The target is a winged helix-turn-helix transcriptional regulator from unclassified Theionarchaea, possibly a single domain of the full protein.

Target sequence: MDEKKEEDFLRVISLKGTRDILKYLDKHGMAQHQQLDAFINTCTLNRRLNQLLKYSLIQHHLDKKDARREWYSLTERGKKILKHLEDMILAVEGPYIDSR

The site is mostly helical, taking in R11, H33, Q34, D37, T42, C43, N46, R47, R48, N50 and Q51, along with loop residues L15, K16 and R68 and strand residue E70. Every structure and effect on binding described here comes from computation, not experiment.

The starting design, a 94-residue minibinder: GITRELYELYKEELKEVMKEIVEEKELKVEESYEFDEQDGALDATYKFDNGVRVYVSMDNEEEMLVSIKQGNMNLIDYFVTSFDQLKDLIISYL

Predicted starting complex, target first:
Amino acid sequence: MDEKKEEDFLRVISLKGTRDILKYLDKHGMAQHQQLDAFINTCTLNRRLNQLLKYSLIQHHLDKKDARREWYSLTERGKKILKHLEDMILAVEGPYIDSR
Amino acid sequence: GITRELYELYKEELKEVMKEIVEEKELKVEESYEFDEQDGALDATYKFDNGVRVYVSMDNEEEMLVSIKQGNMNLIDYFVTSFDQLKDLIISYL
Repeated sequence: MDEKKEEDFLRVISLKGTRDILKYLDKHGMAQHQQLDAFINTCTLNRRLNQLLKYSLIQHHLDKKDARREWYSLTERGKKILKHLEDMILAVEGPYIDSR
Repeated sequence: GITRELYELYKEELKEVMKEIVEEKELKVEESYEFDEQDGALDATYKFDNGVRVYVSMDNEEEMLVSIKQGNMNLIDYFVTSFDQLKDLIISYL
């Protein structure tokens, strides 16, 4: 992965909504756009979903017979990234104490 | 991300696109524009009086993310790279 793509990935991971979407999908297994739209502004949600799809953290499912049947789910990569994010947050919680 | 200066420029381009669409389709549209400070993004929402809603988002100078909905149904999510493509895409769903 080149340096520009790495910087973009880290930026996306830090944006508001990213972790909320990943957590929702992890907890519920899947979500339709309308379910995510309930807690994230539509334009922001669209940007986040496309960013998460770009890095294969989520996948989009579409029923070809019924365009109204679409949903998102975590990929295995998405599950791993979510776990890493939560671990990173836990690692920096609370005040730092210099242990010697 | 895009600057506020670029947001203002793109907002004016989008207004012109909507003017052309309204003239061609003879529909009314409610337009809303917002600059998202966190993302550095232009967010535009268009509510046509036939029930179609269009969401346009720009966080870079290369492409526009377009989402078109009617009711609860997501009709399409698509990237376009010009305002002419944007116009043609929207018209095809109106």

The binder meets the target with its strands and loops. Its D36, D39 and D43 form salt bridges with target R47, while its A41, S57 and D59 lie against the same arginine. Mutations always refer to the binder, and each trial is compared with the incumbent, the best design so far.

In trial 1, D36W with M73W is predicted to lower binding sharply. Binder D36, on strand 1, pairs with target R47, and M73, on strand 5, rests against target R68. The variant has no reliable pose, so its contacts are unknown. Either the lost charge or the added bulk could be responsible.

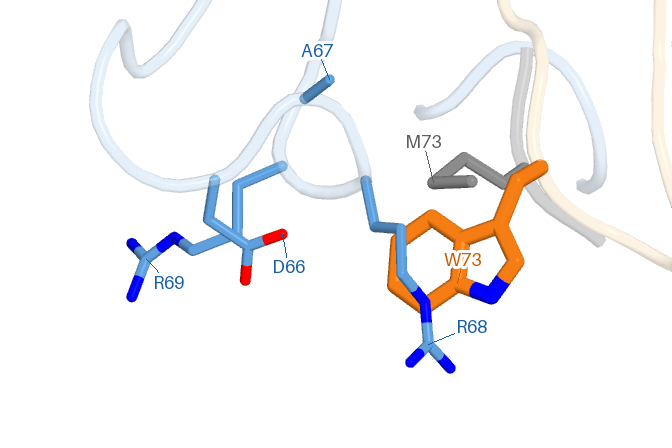
M73W laid onto the earlier pose near target D66, A67, R68 and R69, with the old side chain gray, the new one orange and target residues blue. Only one of the repeated predictions is pictured each time, with dashes for its possible hydrogen bonds; the text goes by what most predictions agree on, which may be fewer bonds.

Summary for D39Y with D59K, trial 2: a large predicted setback. Both loop aspartates lie against target R47, and D39 forms salt bridges to it and to R48. No convincing complex emerges. Removing two negative charges and adding a positive one plausibly suits these arginines poorly.

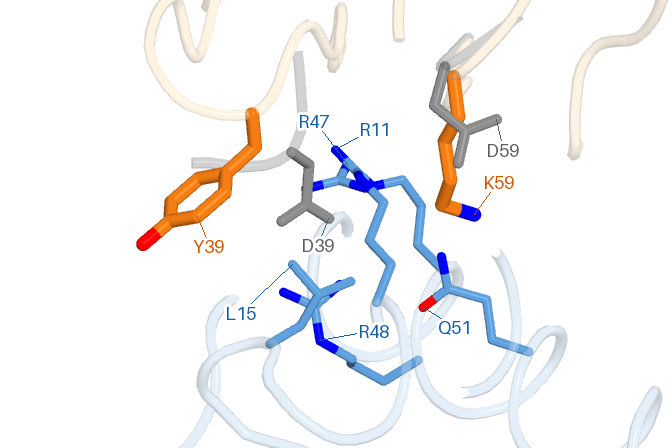
D39Y and D59K laid onto the earlier pose near target R47, R48 and Q51.

Consequence of D36K with D39E, trial 3: preserved binding in the model. Binder K36 gives up the salt bridge and only grazes target R47, but E39 keeps both arginine bridges and reaches target L15. Binder S67 also gains a hydrogen bond to target N46, which may help offset the loss. The starting design remains the incumbent.

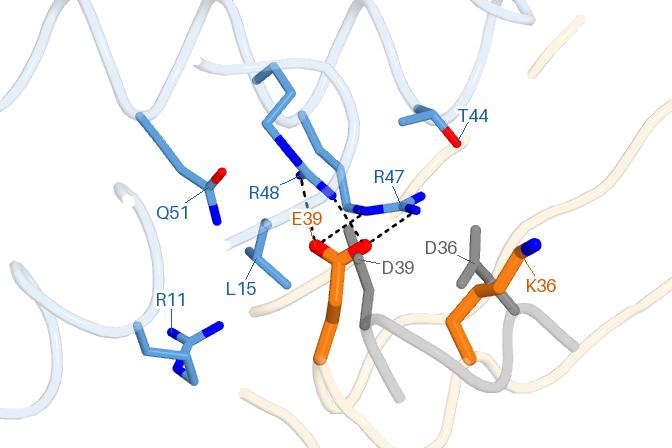
D39E and D36K with target L15, R47 and R48.

In trial 4, D39Y with S67T lowers predicted binding greatly. Binder S67, on strand 4, has only a glancing contact with target N46, and the variant cannot be placed with confidence. Tyrosine at 39 is shared with trial 2, casting suspicion on the loss of the carboxylate that bridges target R47 and R48.

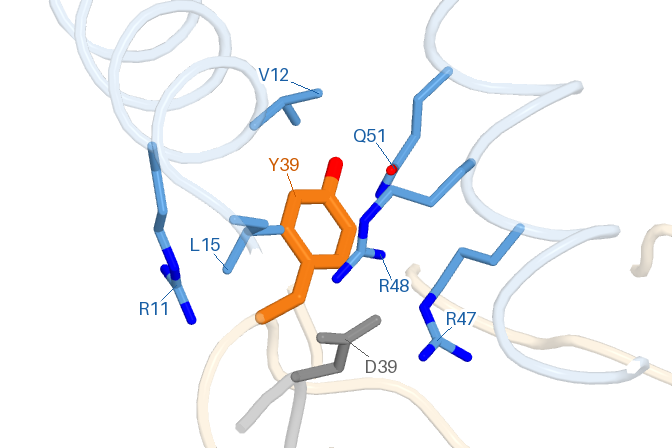
D39Y near target L15, R47 and R48.

Summary for Q38E with D77N, trial 5: a predicted improvement. Binder loop residue 38 stays against target L15 and trades packing on K16 for a hydrogen bond to its backbone. On strand 5, N77 brushes target Y72, as the aspartate did, and now N46 too. An acid may suit the basic surroundings of 38, though neither mutation is tested alone. Both enter the incumbent.

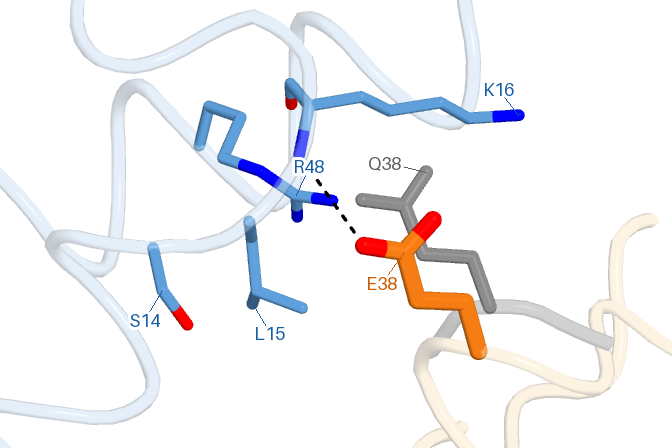
Q38E with target S14, L15, K16 and R48.

Consequence of A44I with S67F, trial 6: essentially unchanged predicted binding. Binder position 44, on strand 2, skims target C43 with either side chain. F67 settles against target H33 and N46, and binder N74 gains a hydrogen bond to target E70. There appears to be room for a ring at 67, but the extra contacts bring no net gain, and the incumbent stays.

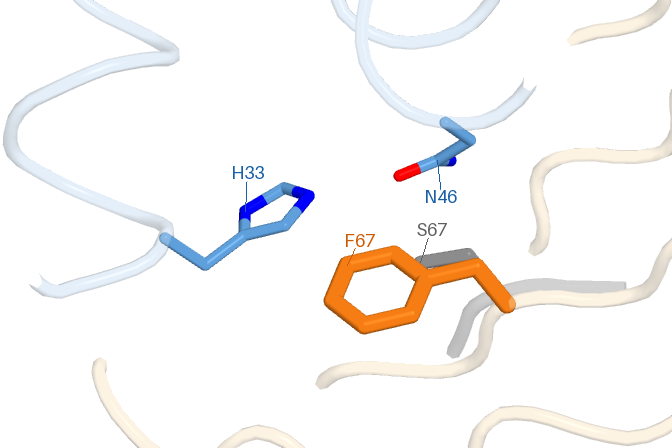
S67F with target H33 and N46.

In trial 7, G1M with F79S raises predicted binding substantially. Methionine gives the binder's previously unengaged N-terminus a contact with target R11, while S79, on strand 5, abandons the phenylalanine's packing on target N50. Binder E63 now hydrogen-bonds to N50, and binder K69 to target T42. Binder S57 shifts its packing from target R47 to C43, and E38 loses its backbone bond. Removing the ring may free N50 for a polar partner, but the credit cannot be divided. Both mutations are carried forward.

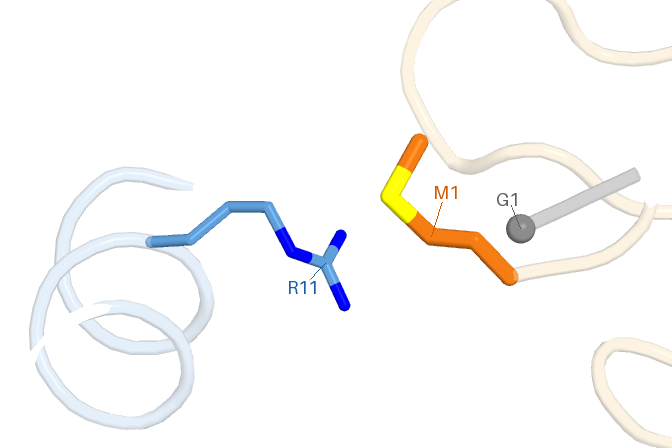
G1M with target R11.

Summary for D39E with V56I, trial 8: a neutral change in the prediction. Binder E39 again holds target R47 and R48 and extends to L15, while position 56, on strand 3, remains marginal to target C43. Charge seems to matter more than length at 39. Neither mutation is kept.

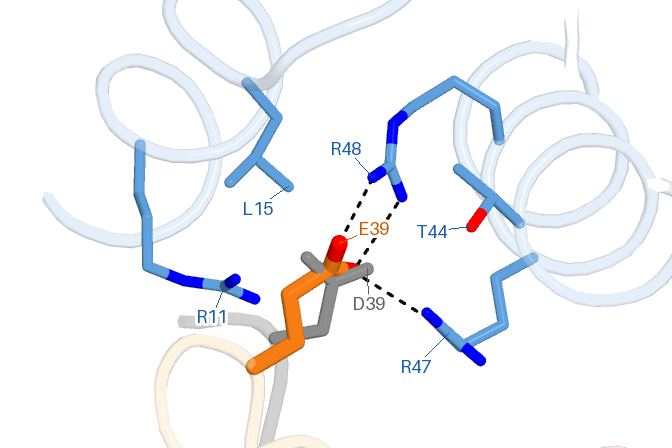
D39E with target L15, R47 and R48.

Consequence of A41P with D59S, trial 9: severely weakened predicted binding. Both original binder residues lie against target R47, and the variant finds no dependable pose. Proline may distort strand 2 by removing a backbone hydrogen-bond donor, while serine takes away a charge beside the arginine.

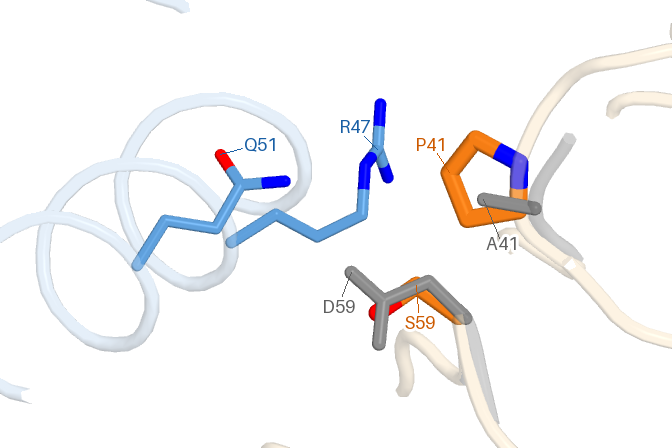
D59S and A41P laid onto the earlier pose near target R47 and Q51.

In trial 10, D59E with S79I keeps modelled binding steady. Binder E59 stays against target R47 and reaches far enough to hydrogen-bond to Q51, while I79 only brushes target N50. Unlike lysine and serine at 59, glutamate preserves the charge, which may be why it is tolerated. The incumbent stands.

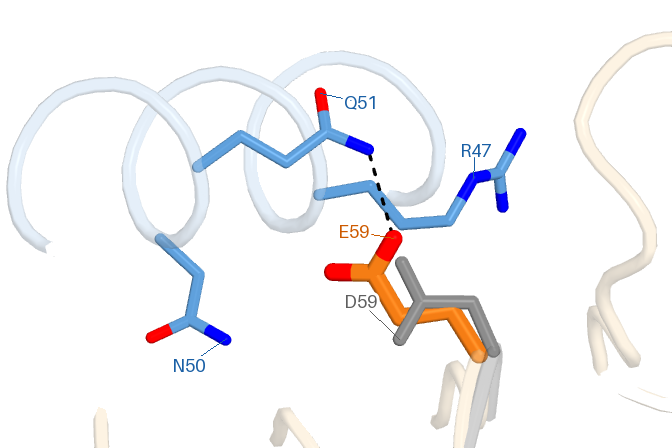
D59E with target R47, N50 and Q51.

Summary for D39E with S67T, trial 11: no real predicted change, so neither is adopted. Binder E39 keeps its salt bridges. T67 retains the hydrogen bond that the incumbent's serine now makes to target N46, and adds packing on T42. Binder N74 gains a bond to target H33, while M1 leaves target R11, suggesting that this terminal contact is dispensable. Tolerance of T67 here points further to Y39 as the problem in trial 4.

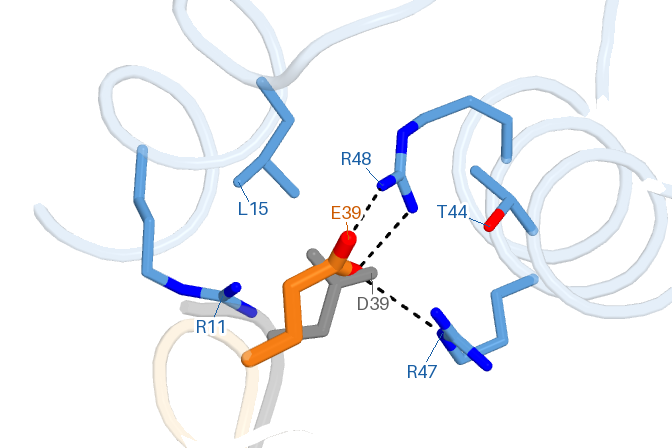
D39E with target R11, L15, R47 and R48.

Consequence of D43H with V66D, trial 12: much weaker predicted binding. Binder D43, on strand 2, lies against target C43 and pairs with R47, whereas V66, on strand 4, hardly meets the target. The resulting pose is uncertain. Histidine removes a salt-bridge partner, and aspartate, a poor strand former, could unsettle the binder's sheet.

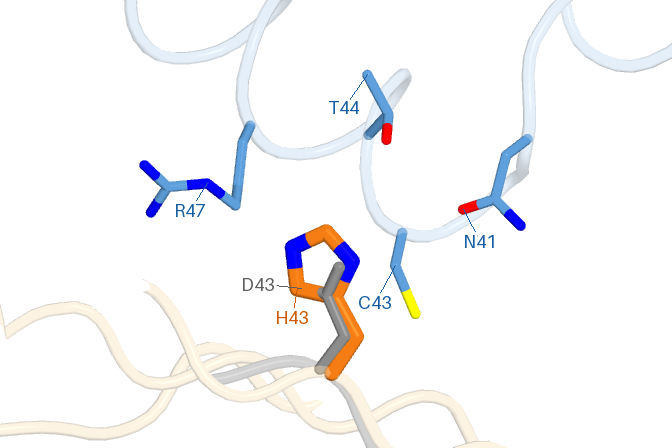
D43H near target N41, C43, T44 and R47.

In trial 13, S57F with N77I is predicted to lower binding steeply. Binder S57, on strand 3, hydrogen-bonds to target R47, and the incumbent's N77 now rests on target H33 and bonds to E70. No trustworthy pose results. Neither hydrophobic replacement can make those side-chain bonds, and phenylalanine may crowd the arginine.

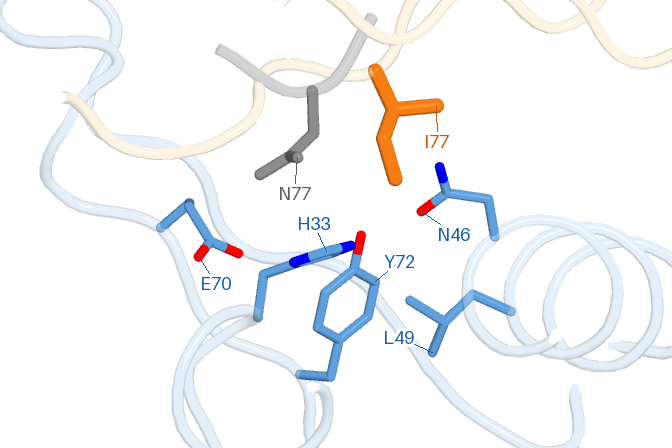
N77I near target H33, N46, E70 and Y72.

Summary for D36I with S67G, trial 14: a major predicted setback. Binder I36 loses steady contact with the target, G67 cannot keep the hydrogen bond to target N46, and D39 no longer packs against target R47. The D36 bridge was also lost in trial 3 without a net cost, so the cause may be the combined losses, or glycine loosening strand 4.

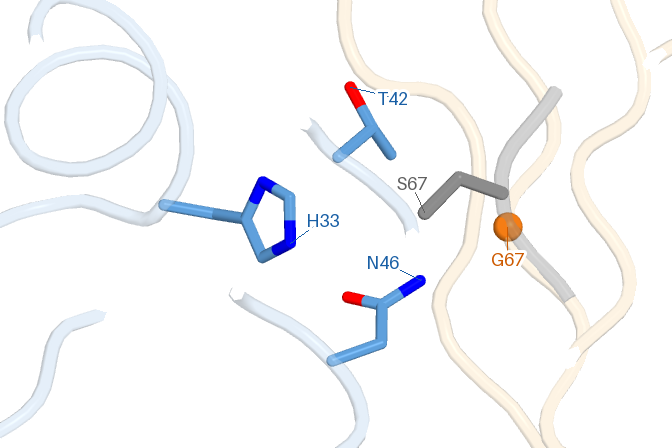
S67G with target H33, T42 and N46.

Consequence of D39A with S57N, trial 15: greatly weakened binding in the model, with no credible pose. Alanine removes the binder's bridges to target R47 and R48, and asparagine may be too large for the serine's place between target C43 and R47. Every variant lacking an acid at 39 has fared badly, though always alongside another mutation.

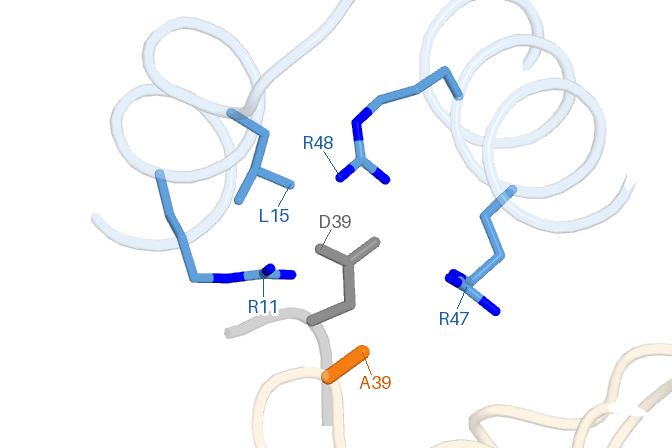
D39A near target L15, R47 and R48.

In trial 16, A44E with N74R lowers predicted binding markedly. Binder E44 still only skims target C43. On strand 5, R74 lies against target H33, where asparagine lightly touched H33, Q34 and D37. Meanwhile binder L65, K69 and N77 lose contacts with target N46, T42 and H33 respectively. The long arginine may displace its neighbours, although E44 could also disturb the sheet.

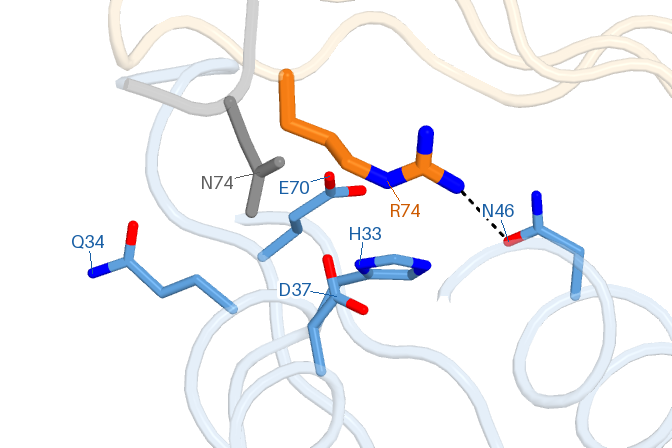
N74R with target H33, Q34, D37 and E70.

Summary for E38M with N77Q, trial 17: a predicted setback. Binder position 38 is only loosely engaged before and after, but loses its charge and its light touch on target K16. Binder Q77 moves onto target N46, giving up the packing on H33 and the hydrogen bond to E70. Asparagine's shorter reach may suit that spot better.

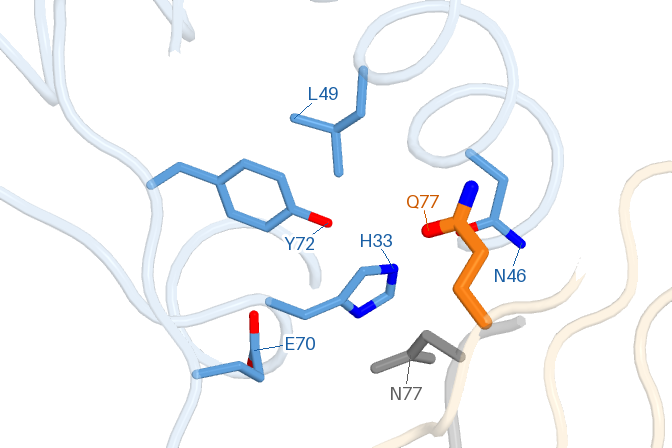
N77Q with target H33, N46 and E70.

The best design overall is the incumbent from trial 7, carrying G1M, Q38E, D77N and F79S. It is predicted to bind far better than the start, with a confidently modelled interface.

Final sequence: MITRELYELYKEELKEVMKEIVEEKELKVEESYEFDEEDGALDATYKFDNGVRVYVSMDNEEEMLVSIKQGNMNLINYSVTSFDQLKDLIISYL

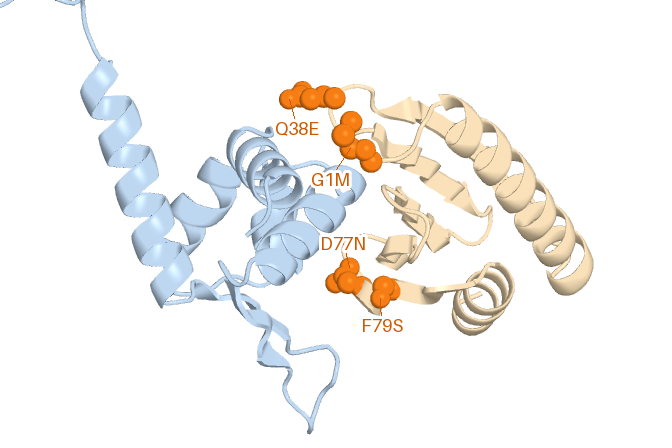
The final complex, with the target pale blue, the binder pale orange and side chains that differ from the start as orange spheres.

The predictions favor a binder that surrounds target R47 with acids and small side chains. That means aspartate or glutamate at binder positions 39 and 59, aspartate at 43, and alanine and serine at 41 and 57. Binder D36 adds another salt bridge, though it appears less essential. Around this centre, binder Y55 covers target T42 and C43, and L65 lies across target N46, R47 and N50.

Farther out, the preferred design uses polar partners: binder E63 for target N50, S67 for N46, K69 for D37 and T42, and N77 for H33 and E70. Glutamate at binder 38 accompanies one predicted gain, and methionine at 1 with serine at 79 the larger one. Binder 67 also accepts threonine or phenylalanine, and 79 isoleucine, without evident benefit. Since all mutations come in pairs, the cautions are inferences: avoid removing the acids at binder 39, 43 and 59, enlarging 57, replacing N77, putting arginine at 74, or placing proline, glycine or aspartate where they could disrupt the strands.